# Redesigning an antibody against the protease TraF

The target is TraF, a type IV secretory pathway protease from Bradyrhizobium, and the sequence used here may cover only one domain of it.

Target sequence: MLASFAAGTPLVIYNASGSAPLGFYYLAQRLPGKGELAVLRPTPAIELLLVAHDIMPVPVPLLKQVAATPSEEVCRSKEPPGTISVNGQVLAEVQATDRAGRPLPAWDGCVHLVDGEYFLLQPHPFSFDSRYFGPILRCDILGVAFPIWTWNPDG

Starting antibody Fv: VH: EVQLVESGGGLVQPGRSLRLSCTTSGFTFSDNFMSWFRQAPGKGLEWVGFISIESTGATAEYAAFVKGRFTISRDDSRSIAYLQMTSLKPEDTAVYYCSRIDVRYRDIEYWGQGTLVTVSS VL: DILMTQTPLSLSVTPGQPASISCKSSQSLEYLGGYQYLYWYLQKPGQSPQLLIYEGSKRASGVPERFSGSGSGTDFTLKIRRVEAEDVGVYYCMQFARKTATFGQGTKVEIK

Here is the predicted structure of the unmutated complex.
Amino acid sequence: MLASFAAGTPLVIYNASGSAPLGFYYLAQRLPGKGELAVLRPTPAIELLLVAHDIMPVPVPLLKQVAATPSEEVCRSKEPPGTISVNGQVLAEVQATDRAGRPLPAWDGCVHLVDGEYFLLQPHPFSFDSRYFGPILRCDILGVAFPIWTWNPDG
Amino acid sequence: EVQLVESGGGLVQPGRSLRLSCTTSGFTFSDNFMSWFRQAPGKGLEWVGFISIESTGATAEYAAFVKGRFTISRDDSRSIAYLQMTSLKPEDTAVYYCSRIDVRYRDIEYWGQGTLVTVSS
Amino acid sequence: DILMTQTPLSLSVTPGQPASISCKSSQSLEYLGGYQYLYWYLQKPGQSPQLLIYEGSKRASGVPERFSGSGSGTDFTLKIRRVEAEDVGVYYCMQFARKTATFGQGTKVEIK
Repeated sequence: MLASFAAGTPLVIYNASGSAPLGFYYLAQRLPGKGELAVLRPTPAIELLLVAHDIMPVPVPLLKQVAATPSEEVCRSKEPPGTISVNGQVLAEVQATDRAGRPLPAWDGCVHLVDGEYFLLQPHPFSFDSRYFGPILRCDILGVAFPIWTWNPDG
Repeated sequence: EVQLVESGGGLVQPGRSLRLSCTTSGFTFSDNFMSWFRQAPGKGLEWVGFISIESTGATAEYAAFVKGRFTISRDDSRSIAYLQMTSLKPEDTAVYYCSRIDVRYRDIEYWGQGTLVTVSS
Repeated sequence: DILMTQTPLSLSVTPGQPASISCKSSQSLEYLGGYQYLYWYLQKPGQSPQLLIYEGSKRASGVPERFSGSGSGTDFTLKIRRVEAEDVGVYYCMQFARKTATFGQGTKVEIK
């Protein structure tokens, strides 16, 4: 179970979502660097998308890896299949629809991340992350997750 | 200073039950996972299981060879972890250690001195 | 479960000489960001296990600099640059990269 996202920041969180290893994580209260697993408090707009696409029924923190930090450039191509690239290197593909055929948020072009902006991208092909909802502001990041005891969804 | 002291070991007949205690001091017990390990005489180390903290449901995971027979629990008000062993077999004969899993550093640094459990007729 | 294989199982070393112990896992122990779920312990005669190395390469508090851990993925090495008499005992690698934890068989280090 994920801990409260109110004023008190939990020491330990539990991840039940398959986009990152399941299990127990320590939550360090600092901003993440590239490659680190960020703990995101969803904005109201992101929460609506999570519900609309049957991803998450309640507002709980998300665990997503930082793929880009301030000063880096992130591009999403408009040519099928859509791709995400960071500084010109393709890192992920983008789905046009969710598994039920509903359209996913679309954007194209490039963004240059400014101070306080982070781009979250999991290696899993079905992760709902910044490839759909764009950069995340530092104020929406609770901290960095470090695995204490984790496991793969299949065991 | 961090201290862990295991107790409750002894000689017990196969099929019987035994409860081990791990009494701790020198750290915030409620903020840390606890783990049990064992070592048969003259053999290597084996992991038995761990228990998480109350804020994550105090849930536990076990090694396959003890699952269903052993139960780990914790009493945060007394800073004690327990290992309840049932259906004991001769192959459960070992020195049992408790240890703290430091959630921040994600290490298992402090171990007790152990308590011997002998399962024999 | 992840199988952990240590080599050698026994090692006799002249004081002041280096020692090297290998630990190989049946599956990768690497996590996101390059973290390695690999730990090294020393159990001196008559004592409880002592943590030497955590996360593959980080020395635990109070561990002398002559101990170093390296490796990634499935292949890990513990090195003792100059073995001292107090370093005798059994060395274990351990992983908990998946649901359960497992140890290697142990490497007994002796002074000859």

The starting antibody sits on a largely hydrophobic site that includes the target's strand residues Val12, Phe24, Ile148 and Trp149. Antibody residues are marked HC (heavy chain) or LC (light chain), and unmarked residues belong to the target. Numbering runs sequentially along each chain, not by an antibody scheme. Every structure and outcome here is computed, and nothing has been measured.

## HC R106I and LC Y31M

Are HC R106I and LC Y31M gain-of-affinity substitutions? No, together they sharply reduce predicted affinity.

In the starting design, HC Arg106 in CDR-H3 lies against Phe146, Pro147 and Ile148, while LC Tyr31 in CDR-L1 rests on Pro21 and Pro147. The mutant cannot be placed reliably, so its contacts are unknown. Losing arginine's reach or a ring that suits proline could be responsible. The starting design remains the current lead.

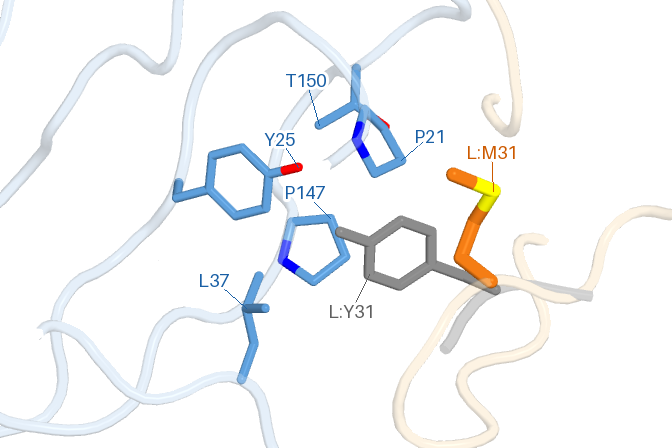
LC Y31M laid onto the starting pose near Pro21, Pro147 and Thr150, with the old side chain gray, the new one orange and target residues blue. Dashes in these pictures mark polar contacts in a single prediction; the description keeps to bonds found in a majority of the models.

## HC F50L

Is HC F50L likely to make the binder stickier toward the target? Yes, it is predicted to be stickier.

HC Phe50 in CDR-H2 touches Phe24 and Trp149, and leucine keeps only Trp149. Elsewhere, HC Thr59 picks up Phe24 and HC Ile101 leaves Trp149. A smaller hydrophobic side chain may let the bulky tryptophan settle more comfortably. This mutant becomes the current lead.

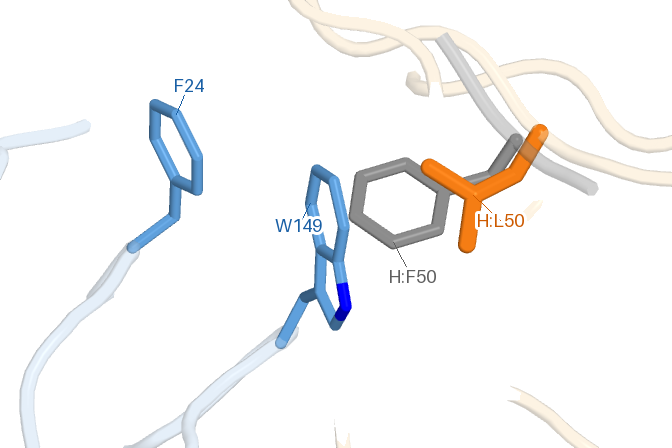
HC F50L beside the target's Phe24 and Trp149.

## HC S52T and LC F96D

Would you keep the mutant with HC S52T and LC F96D or drop it? Keep it; modelled binding improves.

HC Ser52 in CDR-H2 touches Phe24, and threonine, with its extra methyl group, also reaches Trp149. In CDR-L3, LC Phe96 presses on Trp149, whereas aspartate only grazes it. The pose shifts: LC Tyr31 now hydrogen-bonds to the Gly18 backbone and meets Ala20, and HC Arg104 reaches Leu11, although some contacts, including HC Phe33 with Val12, disappear. Either substitution could drive the gain, and both are carried forward.

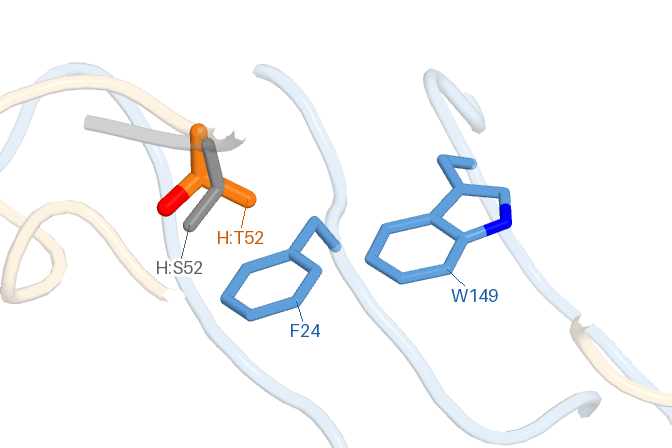
HC S52T beside the target's Phe24 and Trp149.

## HC F33Y and LC Y37F

Do HC F33Y and LC Y37F bring a gain in affinity? No, predicted affinity falls steeply.

HC Phe33 in CDR-H1 nestles among Phe24, Ile148 and Trp149. LC Tyr37 in CDR-L1 hydrogen-bonds to Thr150 and touches Trp151. No trustworthy pose emerges for the mutant. It adds a hydroxyl in greasy surroundings and removes one that has a partner, and this pairing cannot separate the effects. The current lead stays.

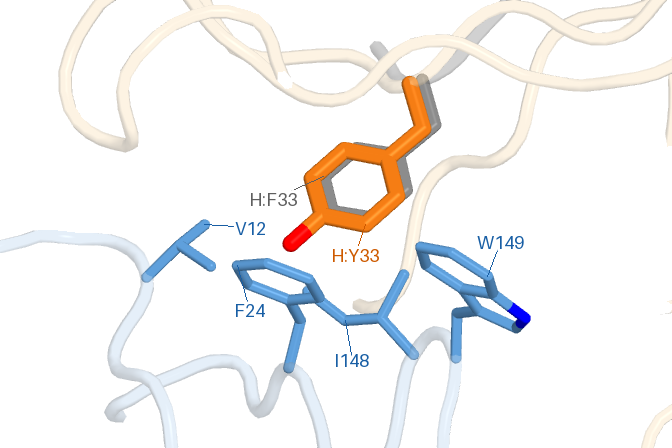
HC F33Y laid onto the earlier pose, with Val12, Phe24, Ile148 and Trp149.

## HC D31L and HC L50F

Are HC D31L and HC L50F likely to make the binder stickier? No, it is predicted to be far less sticky.

HC Asp31 in CDR-H1 rests on Leu11, which the new leucine hardly reaches. The restored HC Phe50 still meets Trp149, but HC Thr52 and the framework's HC Glu61 lose that tryptophan as HC Trp47 and HC Ile101 gain it. Since leucine has already beaten phenylalanine at HC 50 on its own, the reversal probably contributes. Neither substitution is kept.

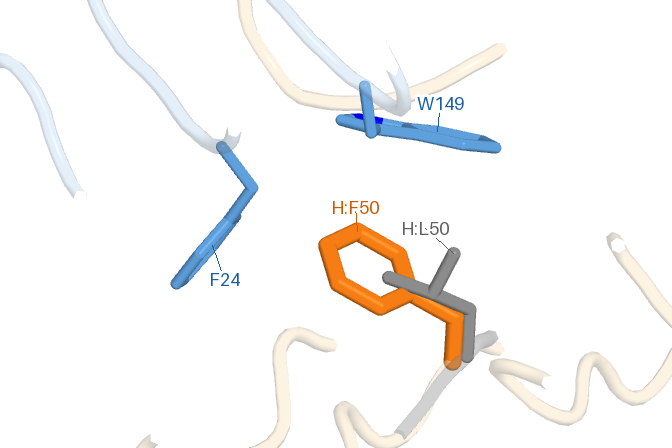
HC L50F beside the target's Phe24 and Trp149.

## LC Y37M and LC R98K

Would you keep or drop the mutant with LC Y37M and LC R98K? Drop it; computed binding suffers.

Methionine at LC 37 holds on to Trp151 but gives up tyrosine's packing and hydrogen bond with Thr150. LC Arg98 in CDR-L3 hydrogen-bonds to Asn152 and lies along Asp154 and Gly155, while lysine only brushes this loop. LC Leu32 also loses His124. Both replacements seem to offer less surface to the target, even though the positive charge survives.

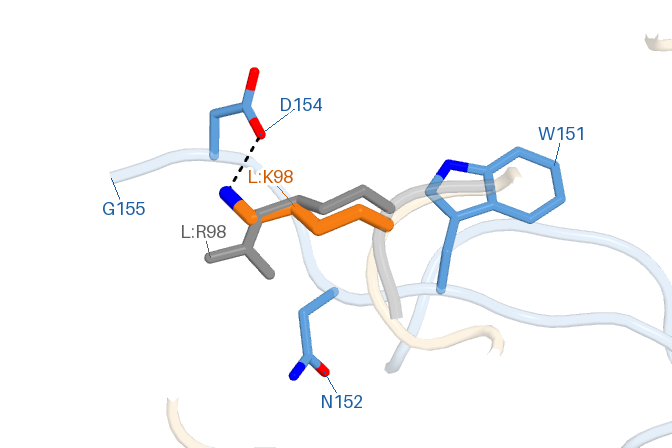
LC R98K near the target's Trp151, Asn152, Asp154 and Gly155.

## HC T52V, LC Y35K and LC E55F

Are HC T52V, LC Y35K and LC E55F a gain-of-affinity combination? No, they reduce predicted affinity.

Valine at HC 52 touches Phe24 and Trp149 just as threonine does. LC Tyr35 in CDR-L1 covers Pro21 and Pro147, but lysine finds no lasting partner. In CDR-L2, LC Phe55 settles on Pro147, which glutamate only skims. Elsewhere, the LC Glu30 backbone gains a hydrogen bond to Asn152 and LC Arg98 leaves Gly155. The lost tyrosine ring plausibly outweighs the gains, and the current lead stands.

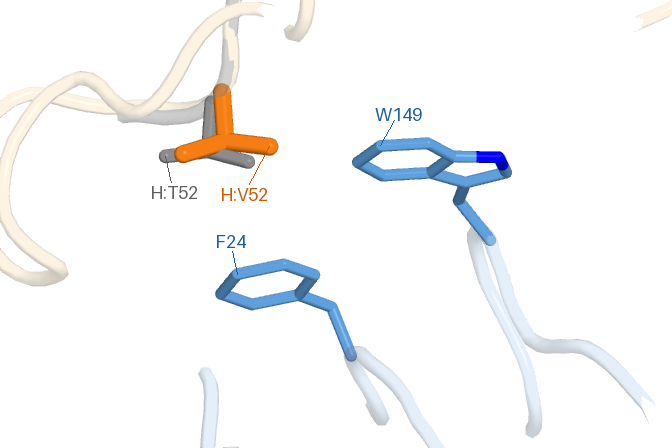
HC T52V beside the target's Phe24 and Trp149.

## HC F33W, HC T52I and LC R98Y

Are HC F33W, HC T52I and LC R98Y likely to make the binder stickier? No, it is expected to be much less sticky.

HC Phe33 and HC Thr52 both lean on Phe24 and Trp149, so enlarging them together may overcrowd that patch. Tyrosine at LC 98 also removes the arginine that bonds to Asn152. Without a dependable pose for the mutant, these explanations remain guesses. All three substitutions are set aside.

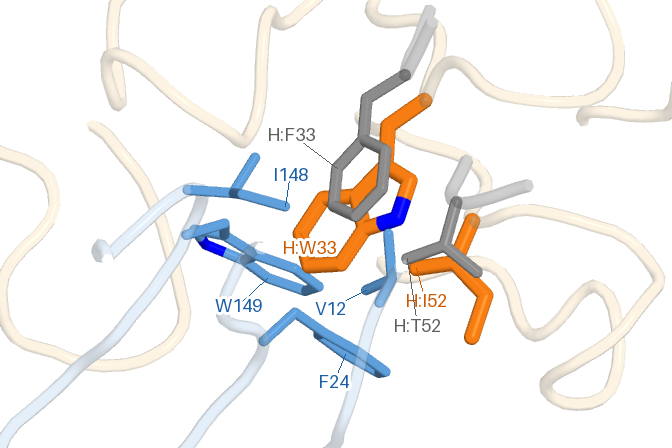
HC F33W and HC T52I laid onto the earlier pose, with Val12, Phe24, Ile148 and Trp149.

## LC G33S, LC Y37F and LC A97S

Would you keep or drop the mutant with LC G33S, LC Y37F and LC A97S? Keep it; predicted binding improves.

LC Phe37 gives up the hydrogen bond to Thr150 but still lies against Thr150 and Trp151, and adds Pro21 and Asn152. The serines change little: LC 33 in CDR-L1 still grazes Pro123, and LC 97 in CDR-L3 keeps its backbone-to-backbone hydrogen bond with Asn152. Broader ring packing is a reasonable explanation, though it is not isolated. The result also casts suspicion on HC F33Y in the earlier pairing with LC Y37F. All three substitutions join the current lead.

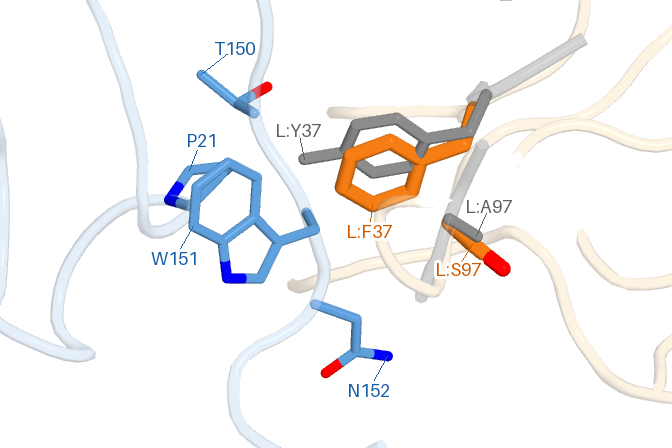
LC Y37F and LC A97S with the target's Pro21, Thr150, Trp151 and Asn152.

## HC L50F and LC F37Y

Are HC L50F and LC F37Y gain-of-affinity substitutions? No, they greatly reduce modelled affinity.

LC Tyr37 recovers its hydrogen bond to Thr150 and touches Pro147, but loses phenylalanine's wider packing. HC Phe50 keeps Trp149, which trades HC Phe33, HC Thr52 and HC Glu61 for HC Trp47 and LC Ala101. The regained hydrogen bond apparently cannot pay for these rearrangements, and neither reversal is kept.

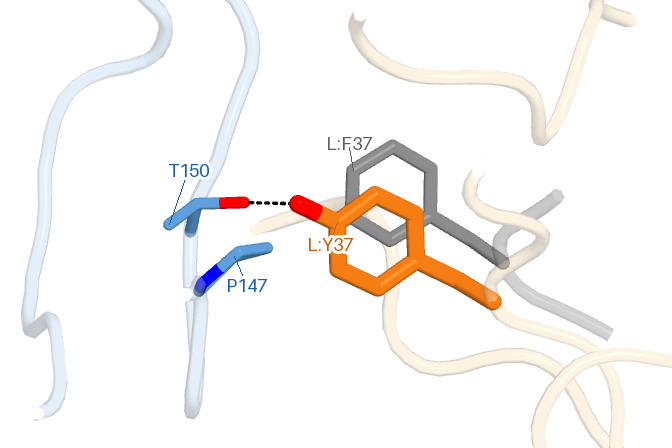
LC F37Y near Pro147 and Thr150, with the old binder laid onto the new pose.

## HC R104T, LC L32S and LC D96K

Are HC R104T, LC L32S and LC D96K likely to make the binder stickier? No, the prediction is a far less sticky binder.

Threonine at HC 104 in CDR-H3 keeps arginine's contact with Tyr26 but not Leu11. In CDR-L1, LC Ser32 loses leucine's hold on Pro123 and His124. Unlike aspartate, LC Lys96 engages closely, bonding to the Ile148 backbone and lying on Trp149, yet HC Thr52 and HC Glu61 lose that tryptophan. Weaker edges and a disturbed center could both contribute. The current lead is unchanged.

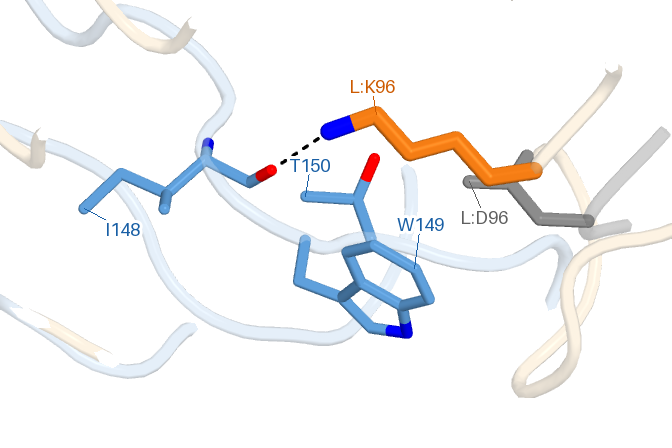
LC D96K near the target's Ile148, Trp149 and Thr150.

## HC T52V, HC T56R and LC K99L

Would you keep or drop the mutant with HC T52V, HC T56R and LC K99L? Drop it; predicted binding suffers badly.

The two CDR-H2 threonines together cover Val12, Phe24 and Trp149. LC Lys99 in CDR-L3 lies along Trp149 and Trp151, and its backbone hydrogen-bonds to Trp149. The mutant's placement is too uncertain to read. A long, charged arginine beside Val12 and Phe24 is one plausible culprit.

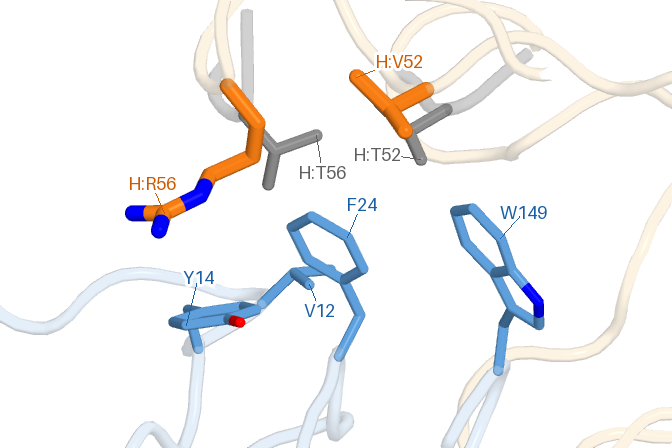
HC T56R and HC T52V laid onto the earlier pose, with Val12, Tyr14, Phe24 and Trp149.

## HC N32S

Is HC N32S a gain-of-affinity substitution? No, predicted affinity is essentially unchanged.

Neither asparagine nor serine at this CDR-H1 position makes persistent contact with the target, which probably explains why the swap matters so little. The current lead keeps asparagine.

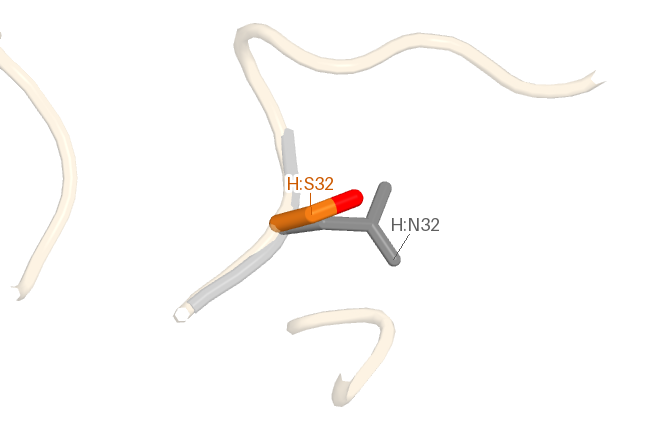
HC N32S, with no target residue close enough to draw.

## HC L50F, LC R98T and LC K99R

Are HC L50F, LC R98T and LC K99R likely to make the binder stickier? No, it is predicted to be less sticky.

HC Phe50 touches Trp149, and once again HC Thr52 and HC Glu61 lose it. LC Thr98 only skims Gly155, where arginine rests. LC Arg99 preserves the backbone hydrogen bond and the Trp151 contact but no longer lies against Trp149. The recurring rearrangement points toward HC L50F, although the other substitutions may share the cost. None is kept.

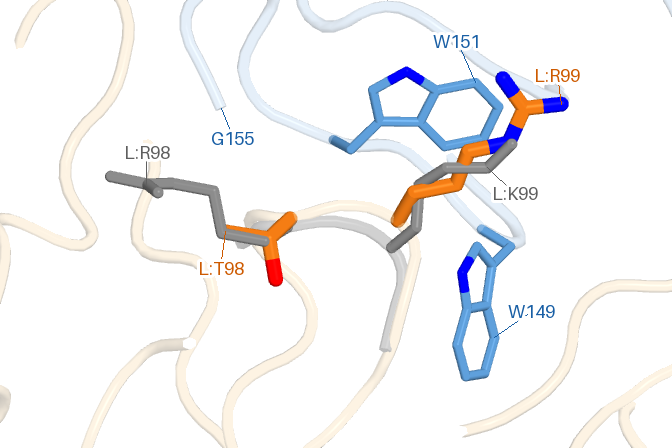
LC K99R and LC R98T near the target's Trp149, Trp151 and Gly155.

## The final design

The best design combines HC F50L and HC S52T with LC G33S, LC Y37F, LC F96D and LC A97S. It is predicted to bind far better than the starting antibody, and its interface is modelled with confidence.

Final sequence: VH: EVQLVESGGGLVQPGRSLRLSCTTSGFTFSDNFMSWFRQAPGKGLEWVGLITIESTGATAEYAAFVKGRFTISRDDSRSIAYLQMTSLKPEDTAVYYCSRIDVRYRDIEYWGQGTLVTVSS VL: DILMTQTPLSLSVTPGQPASISCKSSQSLEYLSGYQFLYWYLQKPGQSPQLLIYEGSKRASGVPERFSGSGSGTDFTLKIRRVEAEDVGVYYCMQDSRKTATFGQGTKVEIK

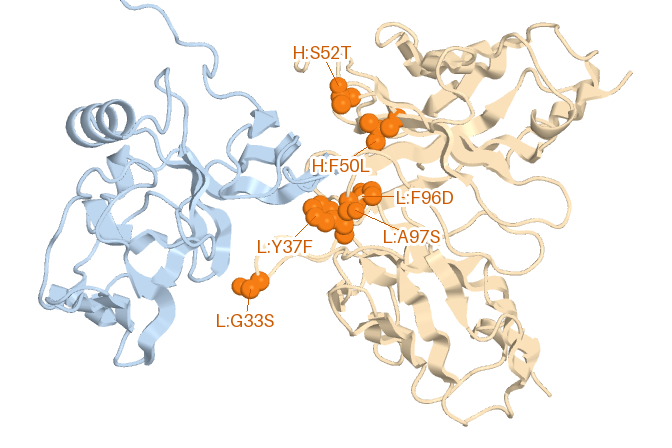
The whole final complex, with the target pale blue, the binder pale orange and side chains that differ from the start as orange spheres.

## What TraF wants from a binder

The predictions favor a snug, uncrowded fit around Phe24 and Trp149, supplied by phenylalanine at HC 33, leucine at HC 50 and compact threonines at HC 52 and HC 56. Only the leucine's benefit is shown in isolation. Nearby, hydrophobic HC Ile53 and HC Val103 cover Val12, and the long HC Arg104 and HC Arg106 reach Leu11 and Ile148, respectively.

On the light chain, the favored design places aromatic rings at LC 31, LC 35 and LC 37 around Pro21, and leucine at LC 32 against Pro123 and His124. Backbone hydrogen bonds from LC 97 and LC 99 hold Asn152 and Trp149, while a small aspartate at LC 96 stays mostly out of the way.

The predictions argue against phenylalanine at HC 50. More tentatively, because the substitutions come in groups, they also disfavor extra bulk or charge beside Phe24, removing the CDR-L1 rings, and shortening side chains that reach the edges of the site.